# Editing a nanobody against CB1 cannabinoid receptor-interacting protein 1

The nanobody covered a surface of β-strands and adjoining loops on CB1 cannabinoid receptor-interacting protein 1 from Clupeocephala, where hydrophobic side chains lay among polar and charged ones. All structures and binding effects described here were predicted by computation, not measured.

Target sequence: MDGVPPIVDIAISLRIQPNDGPVFFKVDGTRFGQNRTIKLLTGSKYKIEVVLKPGTVEAINMNIGGIVFPLEEQSRDEESVVYHGKYDTEGVPHTKSGDRQPVQVAMEFIKAGTFETVWQAKYYNYYKREHCQFGNKFSTIDYECKPNETRTLMWINKESFN

Starting nanobody: QVQLQESGGGLVQPGGSLRLSCAASGFSVSEYSMNWVRQAPGEGREWVSSISALSTRTYYADSVKGRFTIARDNVKNTLYLLMDSLKSDDTAVYYCARSFVNSADNFELYDSWGQGTQVTVSS

Predicted complex (target, then binder):
């Protein structure tokens, strides 16, 4: 037994700083389900909180759209571990009106492999900052993951916005 | 409109080879996870292979590892499955599918599917 659990739950939240403000998404509608677009502001700092279950797993860093930052452990017990990260969107270009863009998201684990997904996002510049608040507020994006046999990748079994 | 269309299937003898193609339109194959899934008659769907979004990382089911190769051509916007050393157990309809996430066992996370191409391995 290599100490890697068969299921790893990952909950990711984003809060815009300094006021710890919420992040919104819009529903774009698709034939087969919700196609949710996360609304982000360029030139801004986001506090990333990651809650992992069980508390036996260990994460190193996170990559959002090519911007890599460390995950700093805040608390840990048998049930869960909490990490914080700082995602800085300085230098990220805004998304053209009417468009959205895929954003690669990855999280590296010590033993459990890599978590990978793609978020659909729209980045707003300062002049359109109020548009970031039109839509649905969410607290977390939740993933149920299963590390593969070689511990190189986590398969995603479920995804939900809460 | 997102569309996926497979081709290249056919009848082949055991030990033979085939190359499947999946032409995509309405999106870039480089920006999503792209997947091959197969379904044998009377059976459920079985994940075969994936290539990750925005990268060259590839993944294979144990049953095909070492025999099949997934690839994509971003210029032609086409996904491929190179199948070597084919066995009768590989007989199935092969689908290509797009997904937002790397998932091997929850196909509800795959948001677009092709129509499928038949591969038959028979002596």
């Amino acid at each position: 037994m290599d100490g890697v659990p068969p299921i790893v739950d990952i909950a990711i939240s984003l809060r815009i700083q300094p006021n710890d403000g919420p992040v919104f998404f819009k529903v774009d509608g698709t034939r087969f389900g919700q196609n949710r677009t996360i609304k982000l502001l360029t030139g801004s700092k986001y506090k990333i909180e990651v809650v992992l279950k069980p508390g036996t797993v260990e994460a190193i860093n996170m990559n959002i759209g090519g911007i890599v930052f460390p995950l700093e452990e805040q608390s840990r017990d048998e049930e869960s571990v909490v990490y914080h990260g700082k995602y800085d969107t300085e230098g990220v270009p805004h998304t053209k009106s009417g468009d959205r863009q895929p954003v690669q998201v990855a999280m590296e684990f010590i033993k459990a492999g890599t978590f990978e997904t793609v978020w659909q996002a729209k980045y707003y510049n300062y002049y359109k900052r109020e548009h970031c608040q039109f839509g649905n507020k969410f607290s977390t994006i939740d993933y149920e993951c299963k590390p593969n046999e070689t511990r190189t990748l986590m398969w995603i079994n479920k995804e939900s916005f809460n | 409109q997102v569309q996926l269309q497979e081709s290249g299937g056919g009848l082949v003898q055991p030990g033979g080879s085939l190359r499947l193609s999946c032409a995509a339109s309405g999106f870039s194959v480089s920006e999503y996870s792209m997947n091959w899934v197969r379904q044998a008659p009377g059976e459920g769907r079985e994940w075969v292979s994936s290539i990750s979004a925005l990268s060259t990382r590839t993944y294979y089911a144990d049953s095909v590892k070492g025999r099949f190769t997934i690839a994509r051509d971003n210029v032609k916007n086409t996904l491929y499955l190179l199948m070597d050393s084919l066995k009768s157990d590989d007989t199935a309809v092969y689908y290509c599918a797009r997904s937002f996430v790397n998932s091997a066992d929850n196909f509800e996370l795959y948001d677009s599917w092709g129509q499928g191409t038949q591969v038959t391995v028979s002596s």

Residues are numbered sequentially along each chain, not by an antibody scheme. Each variant was built from and compared with the parent, the best design up to that point.

## N106Q + D111L

The N106Q + D111L variant ranked lower than the starting parent. In the binder's CDR3, Asn106 had hydrogen-bonded to the backbone of target Asn157, while Asp111 only grazed target Phe32. A longer glutamine may have misplaced the amide, but the variant could not be positioned reliably.

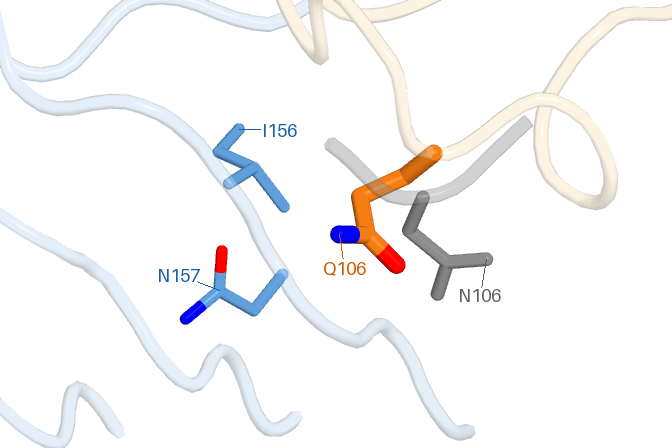
N106Q near target Ile156 and Asn157, with the old side chain gray, the new one orange and target residues blue. Throughout, dashed lines are the polar contacts of just the one model drawn; a bond that most other predictions lack is treated as absent in the text.

## V101P + A104P

V101P + A104P underperformed in silico. Binder Val101 had rested against target Ile156, and binder Ala104 against target Trp155. The new binding geometry was uncertain; prolines restrict the backbone and at these positions may have distorted CDR3.

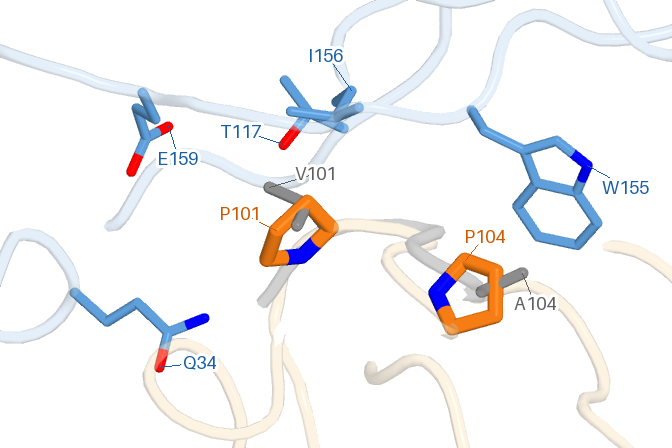
V101P + A104P beside target Thr117, Trp155 and Ile156.

## E31L + F107L

With E31L + F107L, the modelled interaction got weaker. Binder Glu31 in CDR1 had touched target Pro102, whereas binder Phe107 had no consistent target partner. No dependable complex emerged, and the old contacts did not explain the loss.

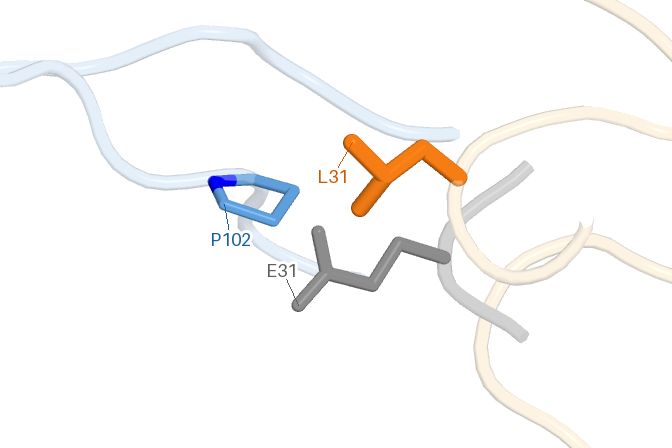
E31L next to target Pro102.

## R57H + N106T

R57H + N106T was computed to be unfavorable. Binder Arg57 in CDR2 had formed a salt bridge with target Glu116, and binder Asn106 had bonded to the target backbone. Both replacements were shorter and perhaps failed to reach those partners, although their placement remained unresolved.

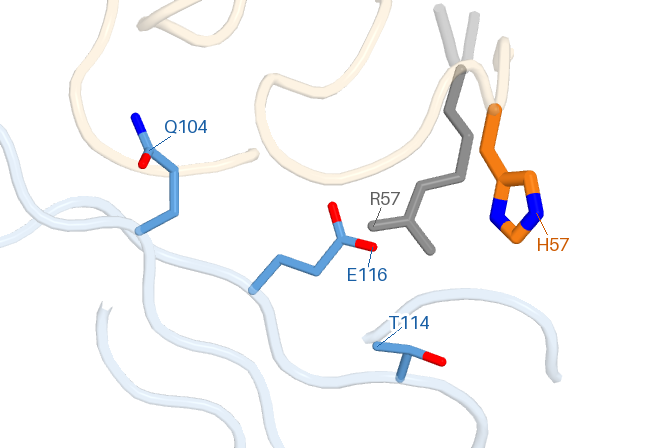
R57H with target Gln104, Thr114 and Glu116.

## S103R + L109V

The S103R + L109V variant was expected to be a much weaker binder. Binder Ser103 had hydrogen-bonded to the backbone of target Ile156, and binder Leu109 had lain against target Ile156 and Asn157. Crowding by arginine and lost reach with valine were both plausible, but no reliable structure distinguished them.

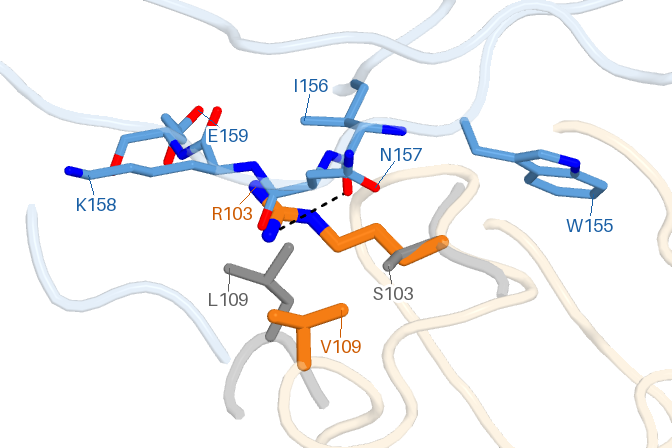
S103R + L109V along target Trp155, Ile156 and Asn157.

## Y59R + N102Y

Y59R + N102Y ranked far lower. Binder Tyr59 and Asn102 had both covered target Leu153 and Trp155, with Asn102 also hydrogen-bonding to target Glu116 and pairing backbones with target Ile156. The variant had no well-defined orientation, possibly because tyrosine was too bulky for position 102.

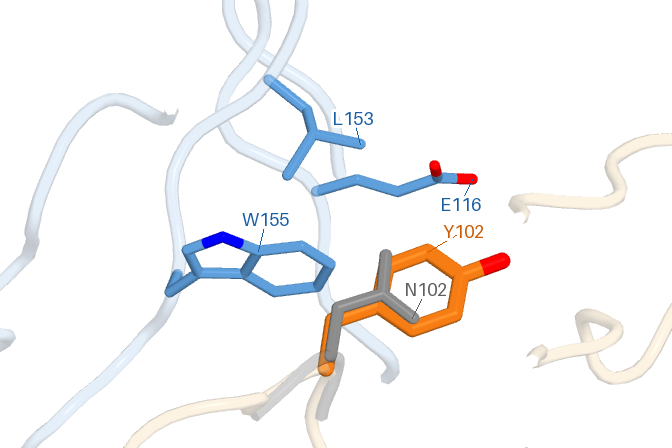
N102Y among target Glu116, Leu153 and Trp155.

## R57Y + N102S

The modelled interaction weakened with R57Y + N102S, leaving the starting design as parent. The edits removed the positive charge and the amide that had engaged target Glu116. Serine may also have covered target Leu153 and Trp155 less well, though the new contacts could not be assigned.

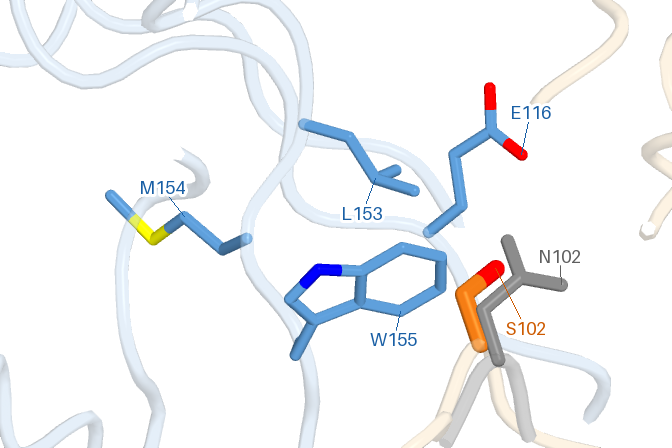
N102S near target Glu116, Leu153 and Trp155.

## L54I + N102P

L54I + N102P outperformed the parent in silico by a large margin, and both edits were carried forward. Binder Leu54 had contacted target Gln104; Ile54 also reached target Val105, Ala106 and Glu116, bonding to the last through its backbone. Binder Pro102 gave up asparagine's hydrogen bond to Glu116 but kept the packing against target Leu153 and Trp155 and the backbone bond to target Ile156.

Nearby, binder Ser55 replaced Ser52 as a hydrogen-bond partner of target Glu116, and binder Asp62 no longer sat near the like charge of target Glu149. Isoleucine may have reseated CDR2 while proline stiffened CDR3 over a hydrophobic patch, but neither edit was tested alone.

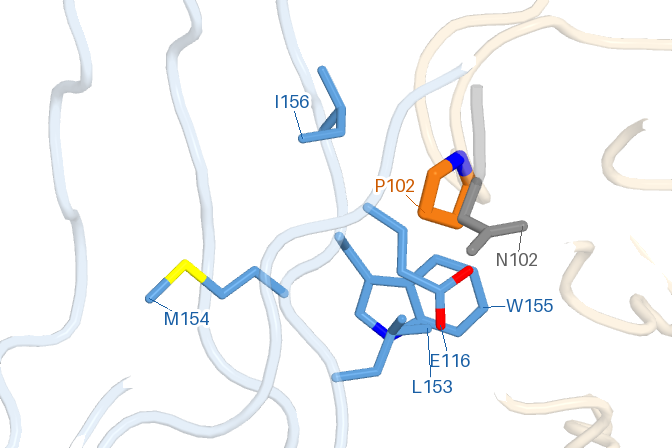
N102P with target Glu116, Leu153, Trp155 and Ile156.

## S52E + I54R

Against the new parent, S52E + I54R was computed to be strongly unfavorable. Binder Ser52 had lightly touched target Glu116, and binder Ile54 had fitted against the neighboring strands. No trustworthy arrangement was found; glutamate could have repelled Glu116, and arginine could have overfilled isoleucine's space.

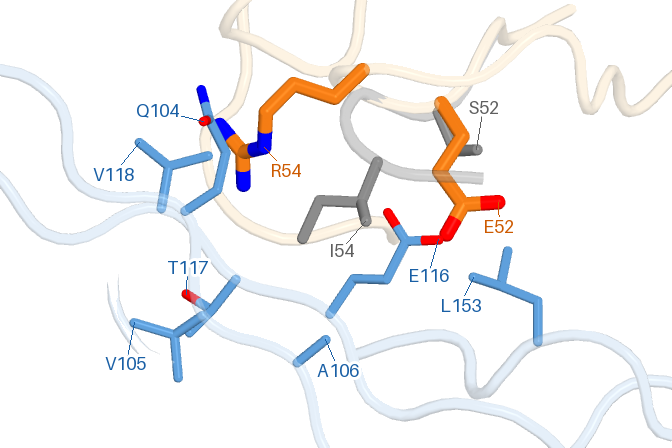
S52E + I54R laid onto the earlier design's pose, near target Gln104, Glu116 and Leu153.

## E31L + Y59D

The E31L + Y59D variant ranked higher and became the parent. Binder Leu31 kept a backbone hydrogen bond to target Gln104 and leaned on that residue instead of target Pro102. Binder Asp59 retained tyrosine's contact with target Trp155 but lost target Leu153, which binder Ser52 and Arg57 now covered. The backbone of binder Ala53 also gained a bond to target Glu116.

A smaller residue at 59 may have let CDR2 settle closer. E31L had earlier appeared in a losing pair on a different parent, so its own contribution stayed uncertain.

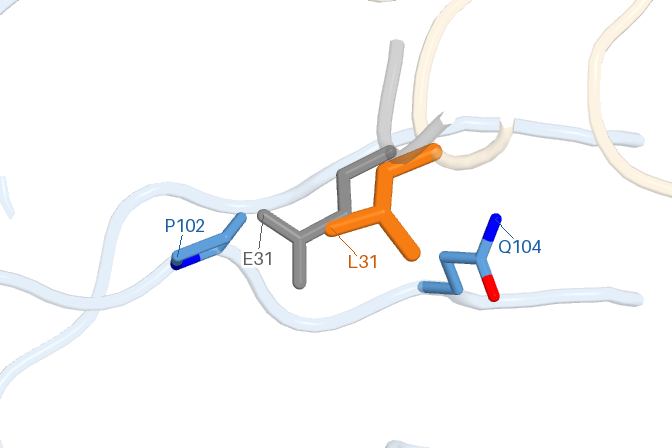
E31L beside target Pro102 and Gln104.

## F100T + P102I

F100T + P102I made the modelled interaction much weaker. Binder Thr100 still touched target Gln34 and Val118 but lacked phenylalanine's contact with target Glu159, and binder Ile102 lost proline's contact with target Glu116. Both positions kept their backbone hydrogen bonds, suggesting that the cost lay in lost aromatic surface, loop rigidity or both.

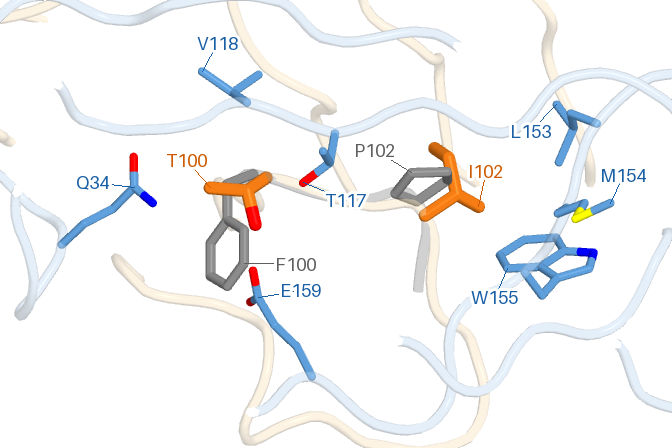
F100T + P102I with target Gln34, Val118, Trp155 and Glu159.

## S50N + D111Y

The S50N + D111Y variant underperformed in silico. Binder positions 50 and 111 kept their respective contacts with target Trp155 and Gly33. However, binder Phe100, Pro102 and Leu109 lost touch with target Glu159, Glu116 and Ile156, respectively, so the larger side chains may have displaced CDR3.

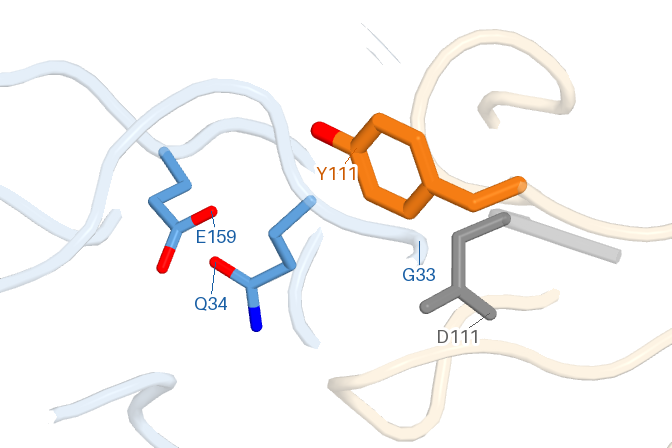
D111Y near target Gly33, Gln34 and Glu159.

## F100Y + S103G

A much weaker binder was expected from F100Y + S103G. Binder Tyr100 met target Gly33 and Gln34 but no longer packed against target Val118 or Glu159. Binder Gly103 lacked the hydroxyl that had bonded to the backbone of target Ile156. New hydrogen bonds elsewhere apparently did not compensate.

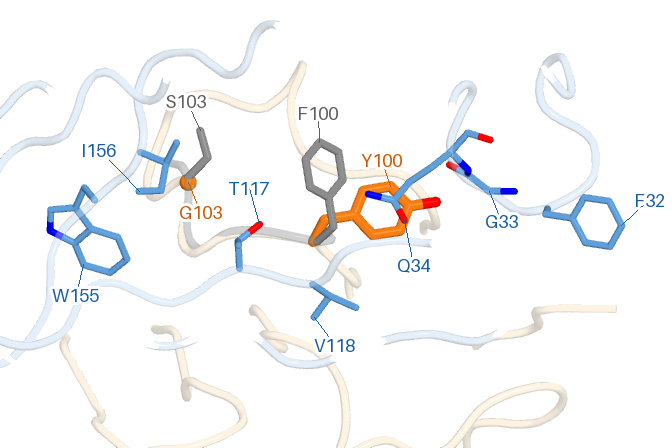
F100Y + S103G among target Gly33, Gln34, Val118 and Ile156.

## S52D + D111L

S52D + D111L ranked far below the parent. Binder Ser52 had sat against target Leu153, and binder Asp111 against target Gly33. As with S52E, an acid near target Glu116 accompanied an unresolved complex, suggesting repulsion, although D111L had also appeared in an earlier losing pair.

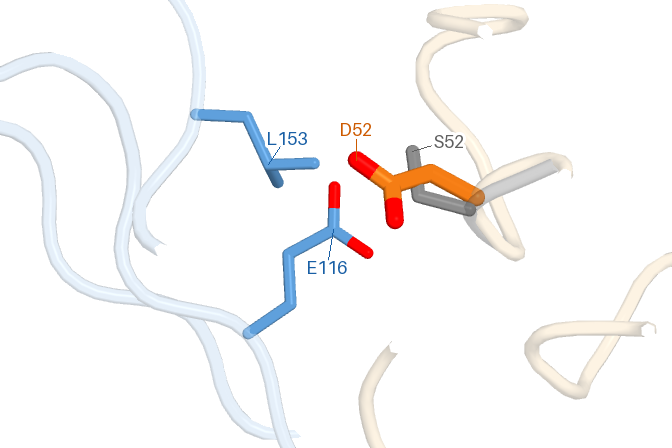
S52D laid onto the earlier design's pose, beside target Glu116 and Leu153.

## R57Q + F100W

The modelled interaction got stronger with R57Q + F100W, and this variant became the parent. Binder Gln57 preserved arginine's packing against target Thr152 and Leu153 and added a hydrogen bond to Thr152. Binder Trp100 stayed against target Gln34 and Glu159 and kept the backbone pairing with target Val118, though not the packing there. It gained a hydrogen bond to Glu159 and, through its backbone, another to target Thr117. Tryptophan's ring carries an NH donor that phenylalanine lacks, which probably suited this partly polar site, but either edit could have supplied the gain.

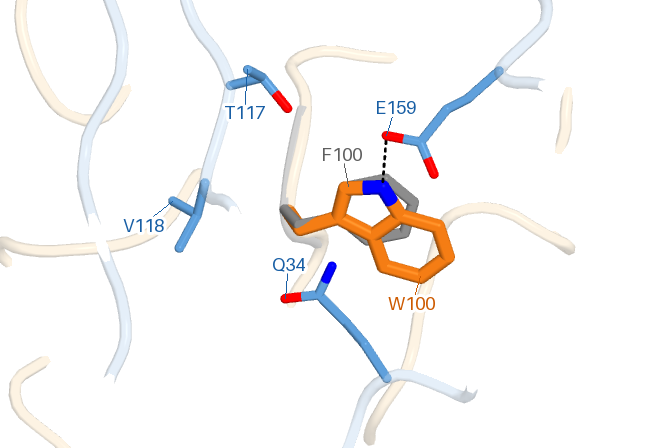
F100W with target Gln34, Thr117, Val118 and Glu159.

## I54V + L109I

I54V + L109I was computed to be highly unfavorable. Binder Val54 retained isoleucine's contacts with target Gln104 and Glu116, while binder Ile109 only brushed target Ile156, against which leucine had packed. Looser packing may have contributed, but these small differences did not explain so large a loss.

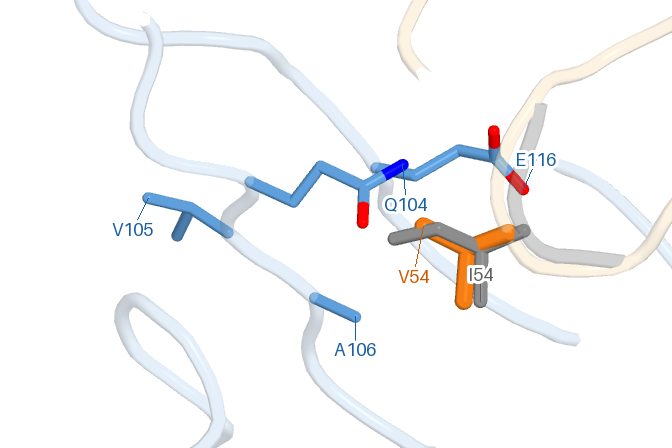
I54V near target Gln104, Ala106 and Glu116.

## What the target wants from a binder

The best design carried E31L + L54I + R57Q + Y59D + F100W + N102P. It ranked far higher than the start, and its interface was predicted with confidence.

Final nanobody: QVQLQESGGGLVQPGGSLRLSCAASGFSVSLYSMNWVRQAPGEGREWVSSISAISTQTDYADSVKGRFTIARDNVKNTLYLLMDSLKSDDTAVYYCARSWVPSADNFELYDSWGQGTQVTVSS

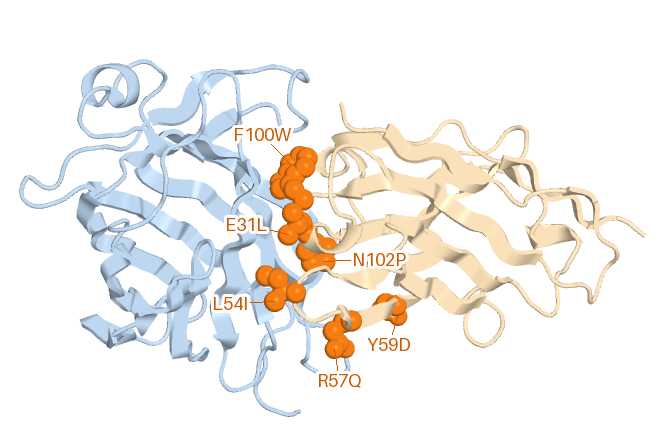
The final complex, with the target pale blue, the binder pale orange and side chains that differ from the start as orange spheres.

The predictions favored a CDR3 that paired its backbone with target Val118 and Ile156. It held tryptophan at 100 beside target Gln34 and Glu159, proline at 102 over target Leu153 and Trp155, and hydrophobic Val101 and Leu109 against Ile156. The binder's small polar Ser103 and Asn106 bonded to the target backbone. In CDR2, the favored arrangement surrounded target Glu116 with hydrogen bonds from binder positions 53 to 55, with isoleucine at 54, a small neutral residue at 52 and glutamine at 57. Binder Leu31 and Asp59 met target Gln104 and Trp155, respectively.

The predictions disfavored variants with acids at binder position 52, prolines at 101 and 104, threonine or tyrosine at 100, or replacements at 103, 106, 109 and 111. Because every edit came in a pair, these preferences for individual positions remained inferences.